The target was Neuropilin-1 from the oyster Crassostrea gigas, possibly a single domain of it, and the binder was a 121-residue nanobody.

Target sequence: MYMPESGIFLSRSYCLTFYYHMWGSNMGDLMIFTQNGTQSAVEKWSTSGDQGDVWIEVPGIDLKLDPQTKILITARKYNGDAGDIAVDLIELWPYPC

Starting nanobody: QVQLVESGGGLVQAGGSLRLSCAASGFTVSSYSMRWYRQAPGKEREWVAAILMRRGRTYYADSVKGRFTISRDNAKNTVYLQMNSLKPEDTAVYYCNVYLSLPGGPLEDYWGQGTQVTVSA

Computed backbone of the complex, before any changes:
């Protein structure tokens, strides 16, 4: 896992990986956006609905980041909060997937 | 500005079919995941279907799986909901939805005005 010294990203390609668990009849969305400064957020990856009672590995999401870019991770239940949606082992590698 | 305009609703007998359209402006439909919701009188708005960004993988609520199909036409910047084998419990106002941010703004939901679907027994 790579962490920039200043807490901001270098201008380069990164690989984002994580595991997620989305199980139940009232599932929703798990989404990854990037947002550069005050620009519109760009949807980079998403999944929806019941994925089974298993942890699922995201094999890698290619992200072009720079010092003004934020990664936004959004979990939403269609009829409630995100209590049943979990993520773990979130890693950002400083090279393409 | 983001605008979503639904159309295609109406009165149909049980077992019938309707196709709803959601014309989008202010963003490219293939760049964001798009959703249909519905709200029956006295009930909370419930999710119906989603089509994800770019590749367009689709997801459905259990109550409509096998009967409804979400799709999009990128050239027309429009999302569709094909509703087959309609039942009286499908009666609702149907809404198109996108979750995005405008420049300088937060991520938030945008909705159309809705289109009424009434399924008679």
């Amino acid at each position: 896992m790579y962490m920039p010294e200043s807490g901001i990203f270098l201008s380069r390609s990164y690989c984002l990986t994580f595991y997620y668990h989305m199980w139940g009849s009232n599932m929703g969305d798990l989404m990854i956006f990037t947002q550069n400064g005050t620009q519109s957020a760009v949807e980079k990856w998403s999944t929806s609905g019941d994925q089974g009672d298993v942890w699922i590995e995201v094999p890698g999401i290619d992200l072009k980041l720079d010092p003004q870019t934020k990664i936004l991770i959004t979990a939403r239940k269609y009829n409630g909060d995100a209590g049943d949606i979990a993520v773990d082992l979130i890693e950002l590698w400083p090279y393409p997937c | 500005q983001v605008q979503l305009v639904e159309s295609g609703g109406g009165l149909v007998q049980a077992g019938g079919s309707l196709r709803l359209s959601c014309a989008a402006s202010g963003f490219t439909v293939s760049s964001y995941s798009m959703r249909w919701y519905r709200q029956a009188p006295g009930k909370e708005r419930e999710w119906v279907a989603a089509i994800l960004m770019r590749r367009g993988r689709t997801y459905y609520a259990d109550s409509v799986k096998g009967r409804f199909t979400i799709s999009r036409d990128n050239a027309k910047n429009t999302v569709y909901l094909q509703m087959n084998s309609l039942k009286p419990e499908d009666t609702a106002v149907y809404y198109c939805n996108v979750y995005l941010s405008l420049p300088g703004g937060p991520l938030e939901d945008y909705w159309g005005q809705g289109t009424q679907v009434t399924v008679s027994a």

The site was a face of strands, including target Asp29, Met31, Phe33, Glu43 to Ser48, Leu72, Thr74 and Arg76, bordered by loops carrying Thr38 to Ala41 and Tyr78. Numbering ran sequentially along each chain, not by an antibody scheme. All structures and binding outcomes here were computational predictions, and none was measured. Each mutant was built on the running best, initially the starting nanobody, and compared with it.

The first mutant was Arg35Tyr + Leu52Phe. Binder Arg35, in CDR1, had formed a salt bridge with target Asp29 while lying near target Arg76, and CDR2's Leu52 had rested on target Ser46. Computed binding went down sharply. No reliable pose emerged, possibly because of the lost charge pair, the added bulk, or both.

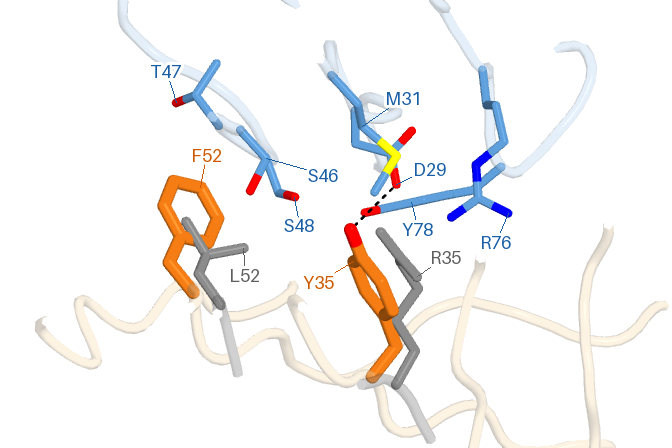
Arg35Tyr + Leu52Phe near target Asp29, Ser46 and Arg76, with old side chains in gray, new ones in orange and target residues in blue. Only one of the repeated predictions is pictured each time, with dashes for its possible hydrogen bonds; a bond that most other predictions lack is treated as absent in the text.

In Tyr32Thr + Ser101Lys + Pro103Tyr, binder Tyr32 and Ser101 had both hydrogen-bonded to the backbone of target Ala41. Ser101 had also bonded to target Ser40, and Pro103 had grazed that loop. The mutant came out far behind in the prediction. Its placement was uncertain, leaving no single change to blame.

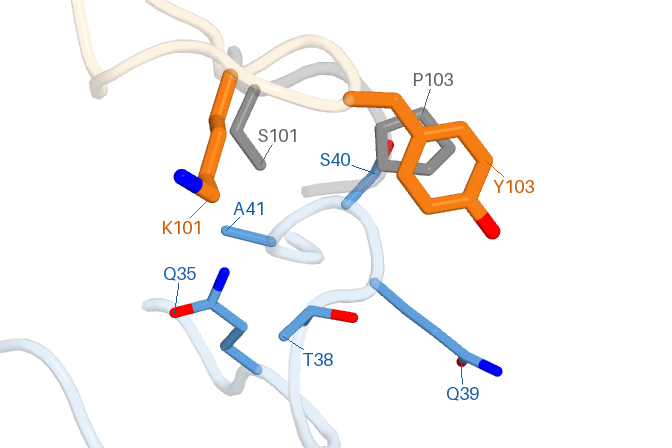
Ser101Lys + Pro103Tyr beside target Thr38, Gln39, Ser40 and Ala41.

Met53Ala + Leu102Arg + Leu107Tyr replaced nonpolar side chains that had touched, respectively, target Glu43, Lys44 and Trp45; Ser40, lightly; and Phe33, Ala41 and Leu72. The combination was expected to reduce affinity. The complex could not be modelled with confidence, though alanine would presumably cover less surface than methionine.

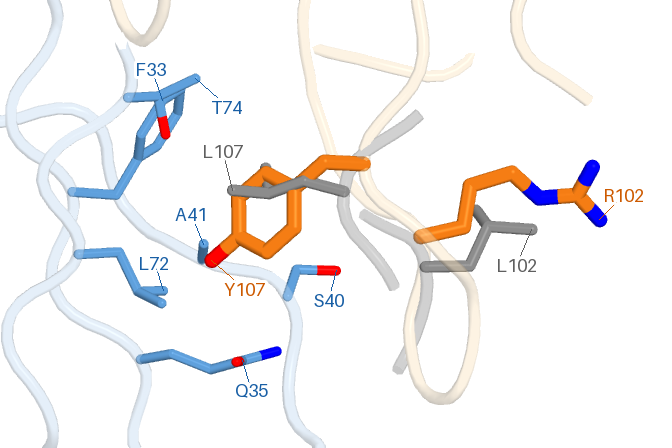
Leu107Tyr + Leu102Arg near target Phe33, Ser40 and Leu72.

Leu52Phe + Met53Asp + Ser101Asp altered the contacts with target Ser46, the Glu43 to Trp45 stretch, and Ser40 and Ala41. This was expected to be a much weaker binder. No dependable pose resulted; an acid placed near target Glu43 was one possible liability.

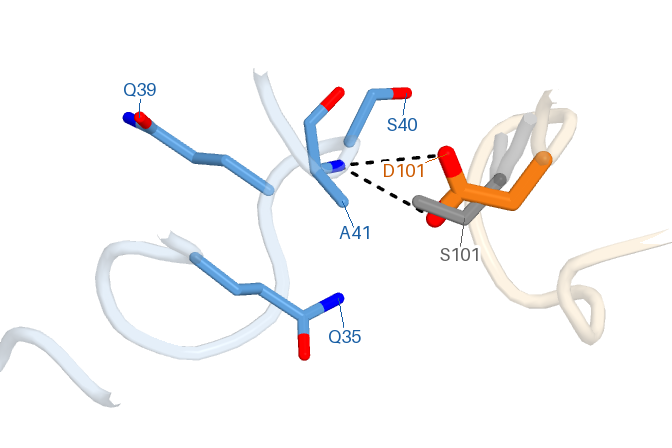
Ser101Asp beside target Gln39, Ser40 and Ala41.

Ser101Tyr changed only the CDR3 serine that had hydrogen-bonded to target Ser40 and Ala41. Predicted binding fell steeply. The nanobody found no convincing position, suggesting that CDR3, as it then stood, could not accommodate the ring.

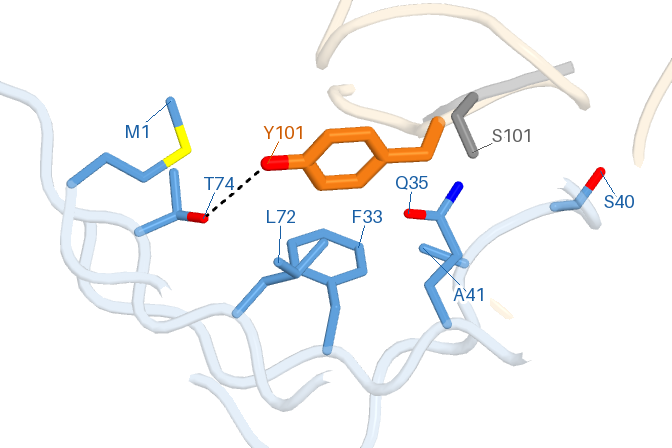
Ser101Tyr near target Phe33, Ala41, Leu72 and Thr74.

Tyr32Leu + Leu107Phe replaced the tyrosine bonded to target Ala41 and the leucine lying against target Phe33, Ala41 and Leu72. The pair was expected to reduce affinity greatly. The pose was unresolved, although leucine could not have supplied tyrosine's hydroxyl.

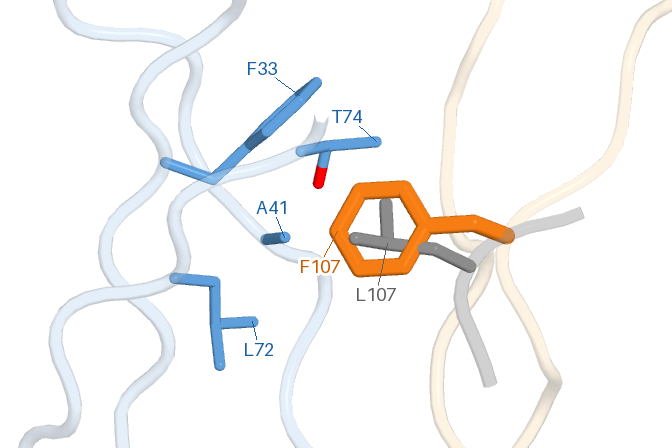
Leu107Phe near target Phe33, Ala41 and Leu72.

In Met53Arg + Gly56Asp + Glu108Arg, only Met53 had made lasting contact, along target Glu43 to Trp45. Computed binding dropped a long way. With no trustworthy structure, the contacts offered no explanation.

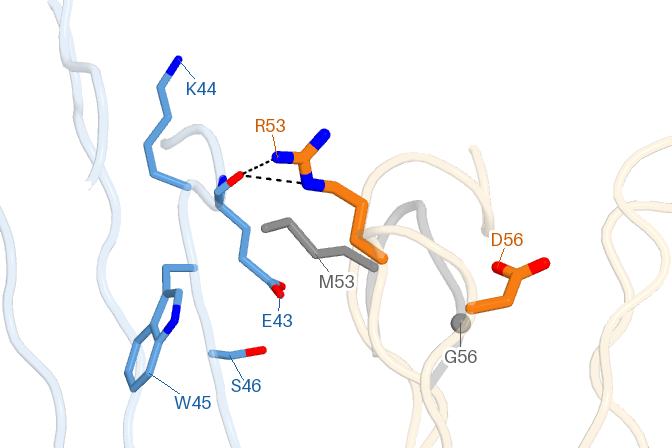
Met53Arg + Gly56Asp near target Glu43, Lys44 and Trp45.

Tyr32Met + Arg35Asn + Leu102Trp replaced the residues that had bonded to target Ala41, paired with Asp29 and brushed Ser40. The mutant came out behind in the prediction. It docked differently, with Trp102 against target Ile8, Ile71, Ile90 and Leu92, Asn35 bonded to target Tyr95, and Met32 just reaching target Trp93. This greasy patch apparently did not make up for the original site.

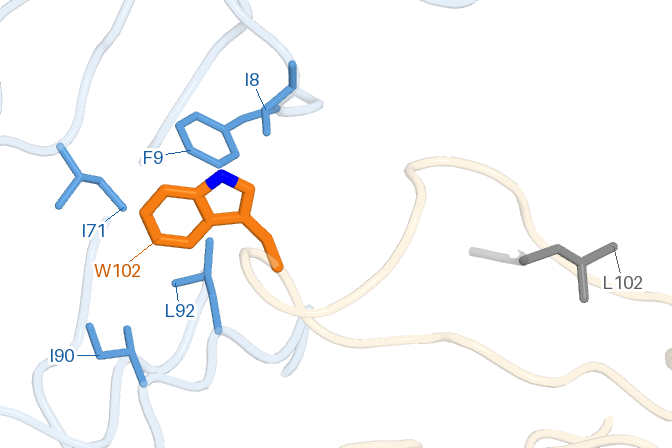
Leu102Trp near target Ile8, Ile71, Ile90 and Leu92, with the old binder laid onto the new pose.

Leu52Asp + Ser101Gly + Pro103Glu changed the leucine on target Ser46, the serine bonded to Ser40 and Ala41, and the proline skimming that loop. The set was expected to enhance affinity and became the running best. Gly101 bonded backbone to backbone with target Ala41, while Glu103 lay against Gln39 and bonded to Ser40 through its backbone. Asp52 hardly reached target Ser46, and binder Arg54 and Tyr59 lost their hydrogen bonds to target Glu43 and Thr47. A more flexible CDR3 may have fitted the target loop better, but no change was isolated.

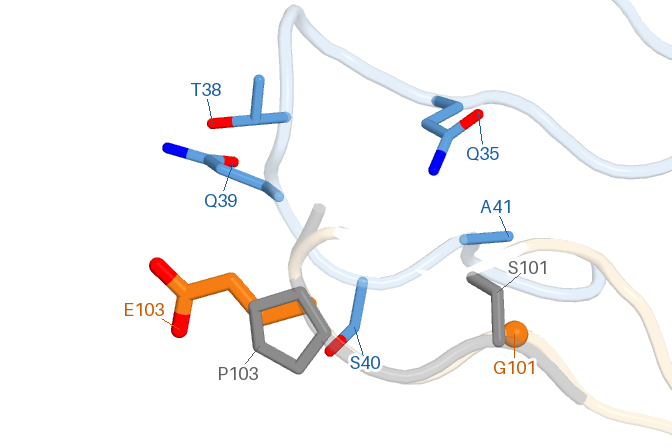
Ser101Gly + Pro103Glu beside target Gln39, Ser40 and Ala41.

Before Met53Tyr + Leu107Met, Met53 had rested on target Glu43 and Lys44, and Leu107 on Phe33 and Leu72. Computed binding went down. Yet Tyr53 added hydrogen bonds to the backbone of its partners and Met107 also reached target Ala41, so the contacts did not explain the loss.

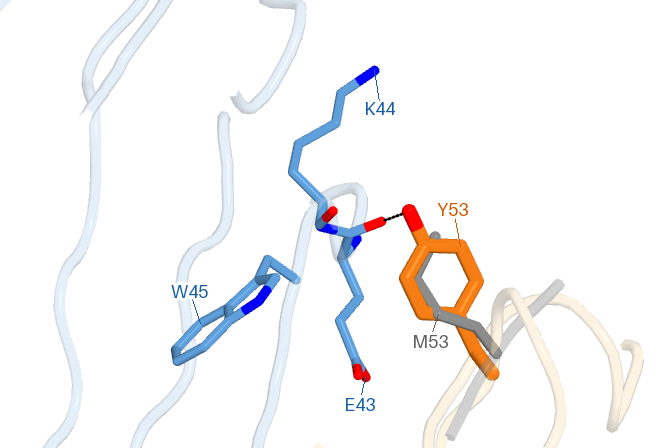
Met53Tyr beside target Glu43, Lys44 and Trp45.

Gly101Tyr put a ring where glycine had offered only a backbone bond to target Ala41. The mutant came out ahead in the prediction and was carried forward. Tyr101 kept that bond, covered target Phe33, Ala41 and Leu72, and hydrogen-bonded to Thr74, while binder Tyr99 gave up Phe33 and Thr74. Tyrosine seemed suited to a nonpolar patch with a polar edge. The same residue had fared badly before Leu52Asp and Pro103Glu were present; losing the nearby proline plausibly let CDR3 seat the ring.

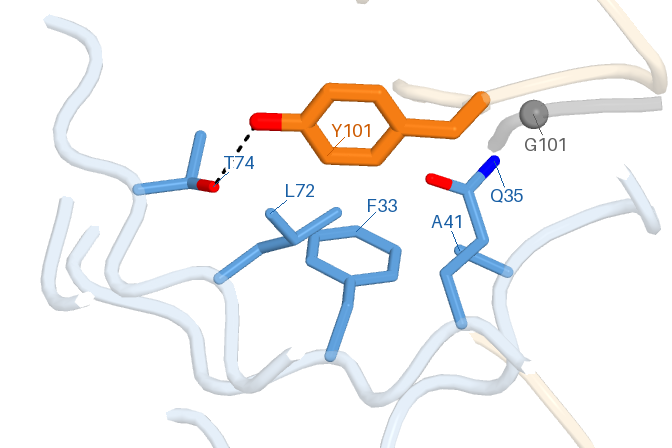
Gly101Tyr near target Phe33, Ala41, Leu72 and Thr74.

Leu107Pro replaced a leucine that now lay against target Thr74 and Arg76. It was expected to be a weaker binder. Pro107 made no lasting contact, and binder Tyr32 lost touch with target Phe33. Proline was probably too short and may have constrained the loop.

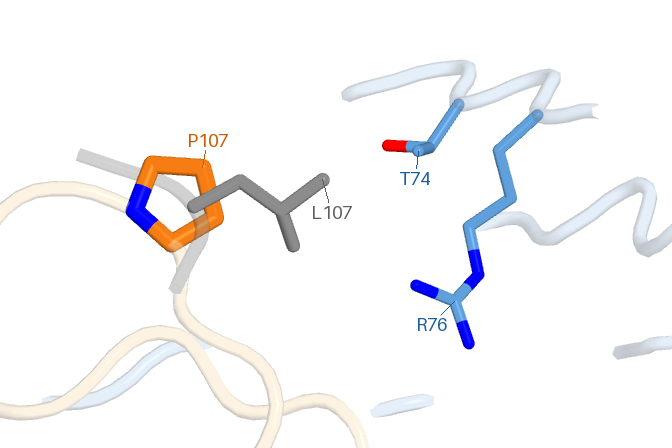
Leu107Pro near target Thr74 and Arg76.

In Arg55Gly + Tyr59Phe, Arg55 had had no persistent partner, and Tyr59 had lain over target Thr47 and Ser48. Computed binding went up, making this the running best. Phe59 kept those contacts, Gly55 stayed clear of the target, and binder Arg57 gained a hydrogen bond to the backbone of target Ser46. The hydroxyl at 59 looked dispensable, and glycine may have eased the CDR2 turn, though neither change was tried alone.

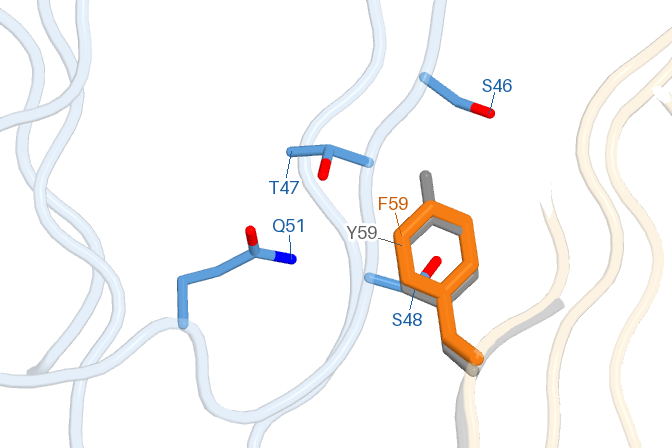
Tyr59Phe near target Ser46, Thr47 and Ser48.

Ser33Thr added a methyl group to a serine that had bonded to target Glu43 through both backbone and side chain. The change was expected to reduce affinity. Thr33 kept those bonds and added one to target Ser46, so the contacts gave no reason; the branch may have fitted awkwardly.

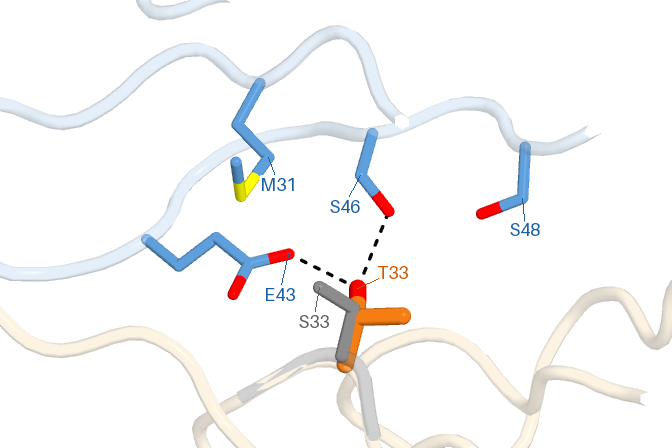
Ser33Thr near target Met31, Glu43 and Ser46.

Arg35Lys + Arg57Tyr replaced the arginine paired with target Asp29 and the one hydrogen-bonded to Ser46 and Thr47. The mutant finished far behind in the prediction. Lys35 still touched Asp29 but formed no salt bridge, and Tyr57 had no stable contact. Arginine's reach and broad bonding tip probably mattered at one or both positions.

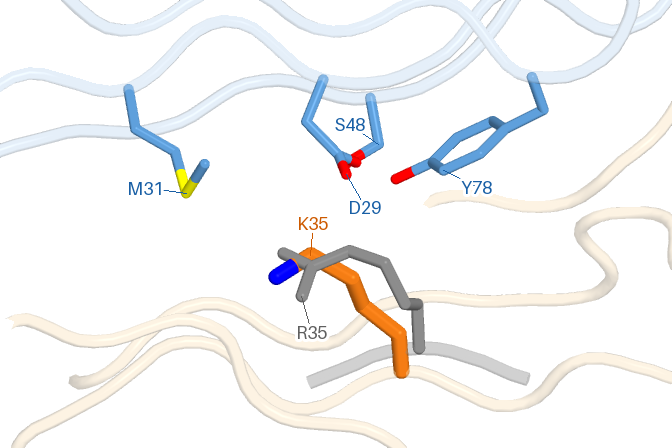
Arg35Lys near target Asp29, Met31 and Tyr78.

In Tyr32Arg + Asp52Phe + Tyr101Leu, Tyr32 had touched target Phe33, Glu43 and Ala41, Asp52 had grazed Ser46, and Tyr101 had spanned Phe33, Ala41, Leu72 and Thr74. Computed binding fell heavily. No pose was credible, perhaps because both rings around target Phe33 were gone.

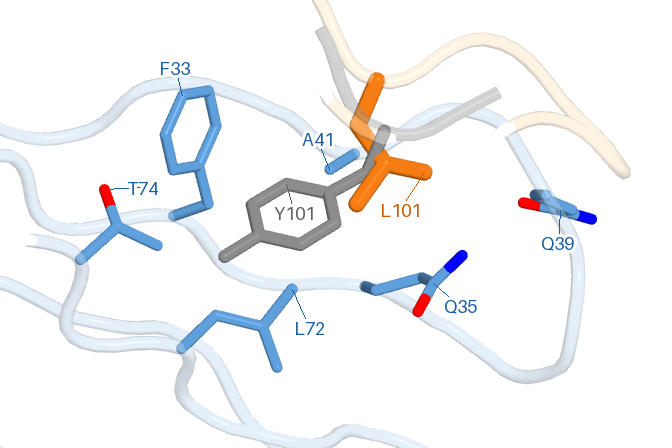
Tyr101Leu near target Phe33, Ala41, Leu72 and Thr74.

Tyr32Trp + Arg57Lys changed the tyrosine on target Phe33, Glu43 and Ala41 and the arginine on Ser46 and Thr47. A much weaker binder was expected. Trp32 stayed against Phe33 and Glu43 but lost the Ala41 bond, Lys57 held no partner, and binder Tyr101 lost its bond to target Thr74. Similar ring character and charge apparently could not replace specific hydrogen bonds.

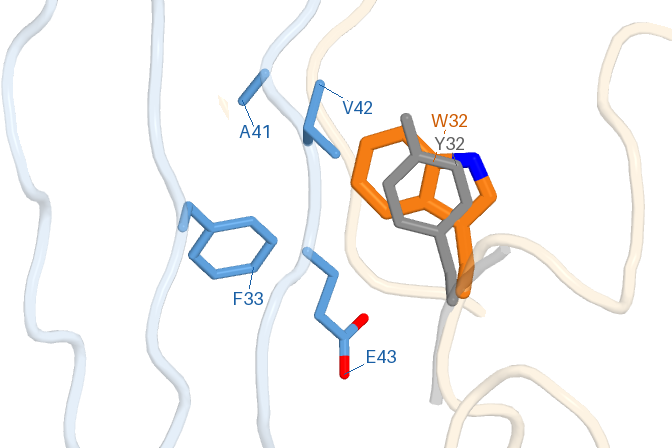
Tyr32Trp near target Phe33, Ala41 and Glu43.

Tyr101Arg + Leu107Gln replaced the ring on target Phe33, Ala41, Leu72 and Thr74, and the leucine touching Thr74. The changes were expected to reduce affinity substantially. Arg101 kept the Ala41 backbone bond and bonded to target Gln35, while Gln107 touched Phe33. Polar side chains likely covered this largely nonpolar patch poorly.

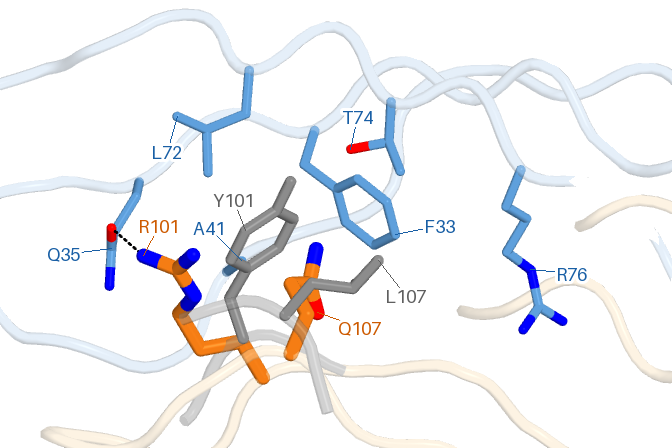
Tyr101Arg + Leu107Gln near target Phe33, Gln35, Leu72 and Thr74.

In Tyr99Phe + Gly104Asp, Tyr99 had rested on target Met31 and Arg76, and Gly104 had bonded backbone to backbone with Thr38. Computed binding went down markedly. Those contacts survived, and Asp104 added a bond to Thr38. Elsewhere, binder Tyr32 left target Phe33, binder Trp47 lost its bond to target Asn26, and binder Arg35 approached the like-charged target Arg76. The interface may have shifted unfavorably, but the responsible change was unclear.

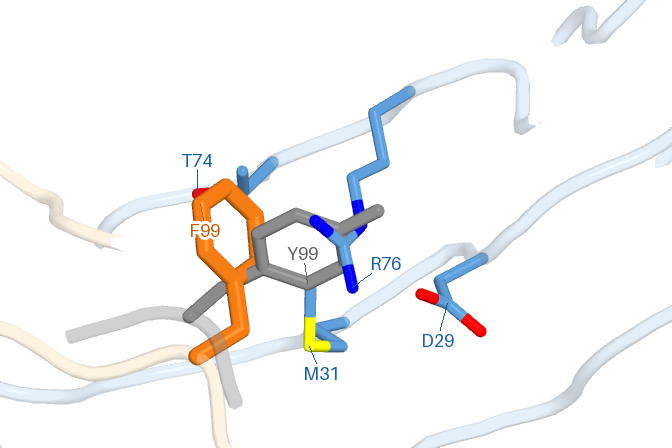
Tyr99Phe near target Asp29, Met31 and Arg76.

The overall best was the Arg55Gly + Tyr59Phe mutant, which differed from the start by Leu52Asp + Arg55Gly + Tyr59Phe + Ser101Tyr + Pro103Glu. It came out far ahead of the starting nanobody in the prediction, with a confidently modelled interface.

Final nanobody: QVQLVESGGGLVQAGGSLRLSCAASGFTVSSYSMRWYRQAPGKEREWVAAIDMRGGRTFYADSVKGRFTISRDNAKNTVYLQMNSLKPEDTAVYYCNVYLYLEGGPLEDYWGQGTQVTVSA

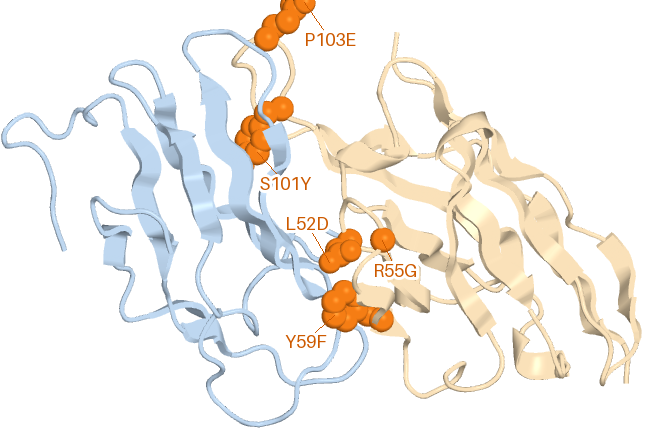
The whole final complex, with the target in pale blue, the binder in pale orange and side chains that differ from the start as orange spheres.

The predictions favored tyrosines at binder positions 32 and 101 around target Phe33, with hydrogen bonds to target Ala41 and Thr74. Tyr101 helped only once Asp52 and Glu103 were present, and the backbones of Glu103 and Gly104 held the target loop at Ser40 and Thr38. The favored design also kept arginine at 35 for target Asp29 and at 57 for Ser46 and Thr47, a small serine at 33 for Glu43, and aspartate at 109 for Arg76. Binder Met53, Phe59, Tyr99 and Leu107 supplied packing across the strands, while framework Tyr37, Arg45 and Trp111 gathered around target Tyr78.

On their own, threonine at 33 and proline at 107 were disfavored. Evidence from combined changes, and so less certain, argued against replacing Tyr32 or Met53, swapping Arg35 or Arg57 for lysine, and placing phenylalanine at 52 or a charged side chain at 101. Extra hydrogen bonds alone did not reliably raise predicted affinity.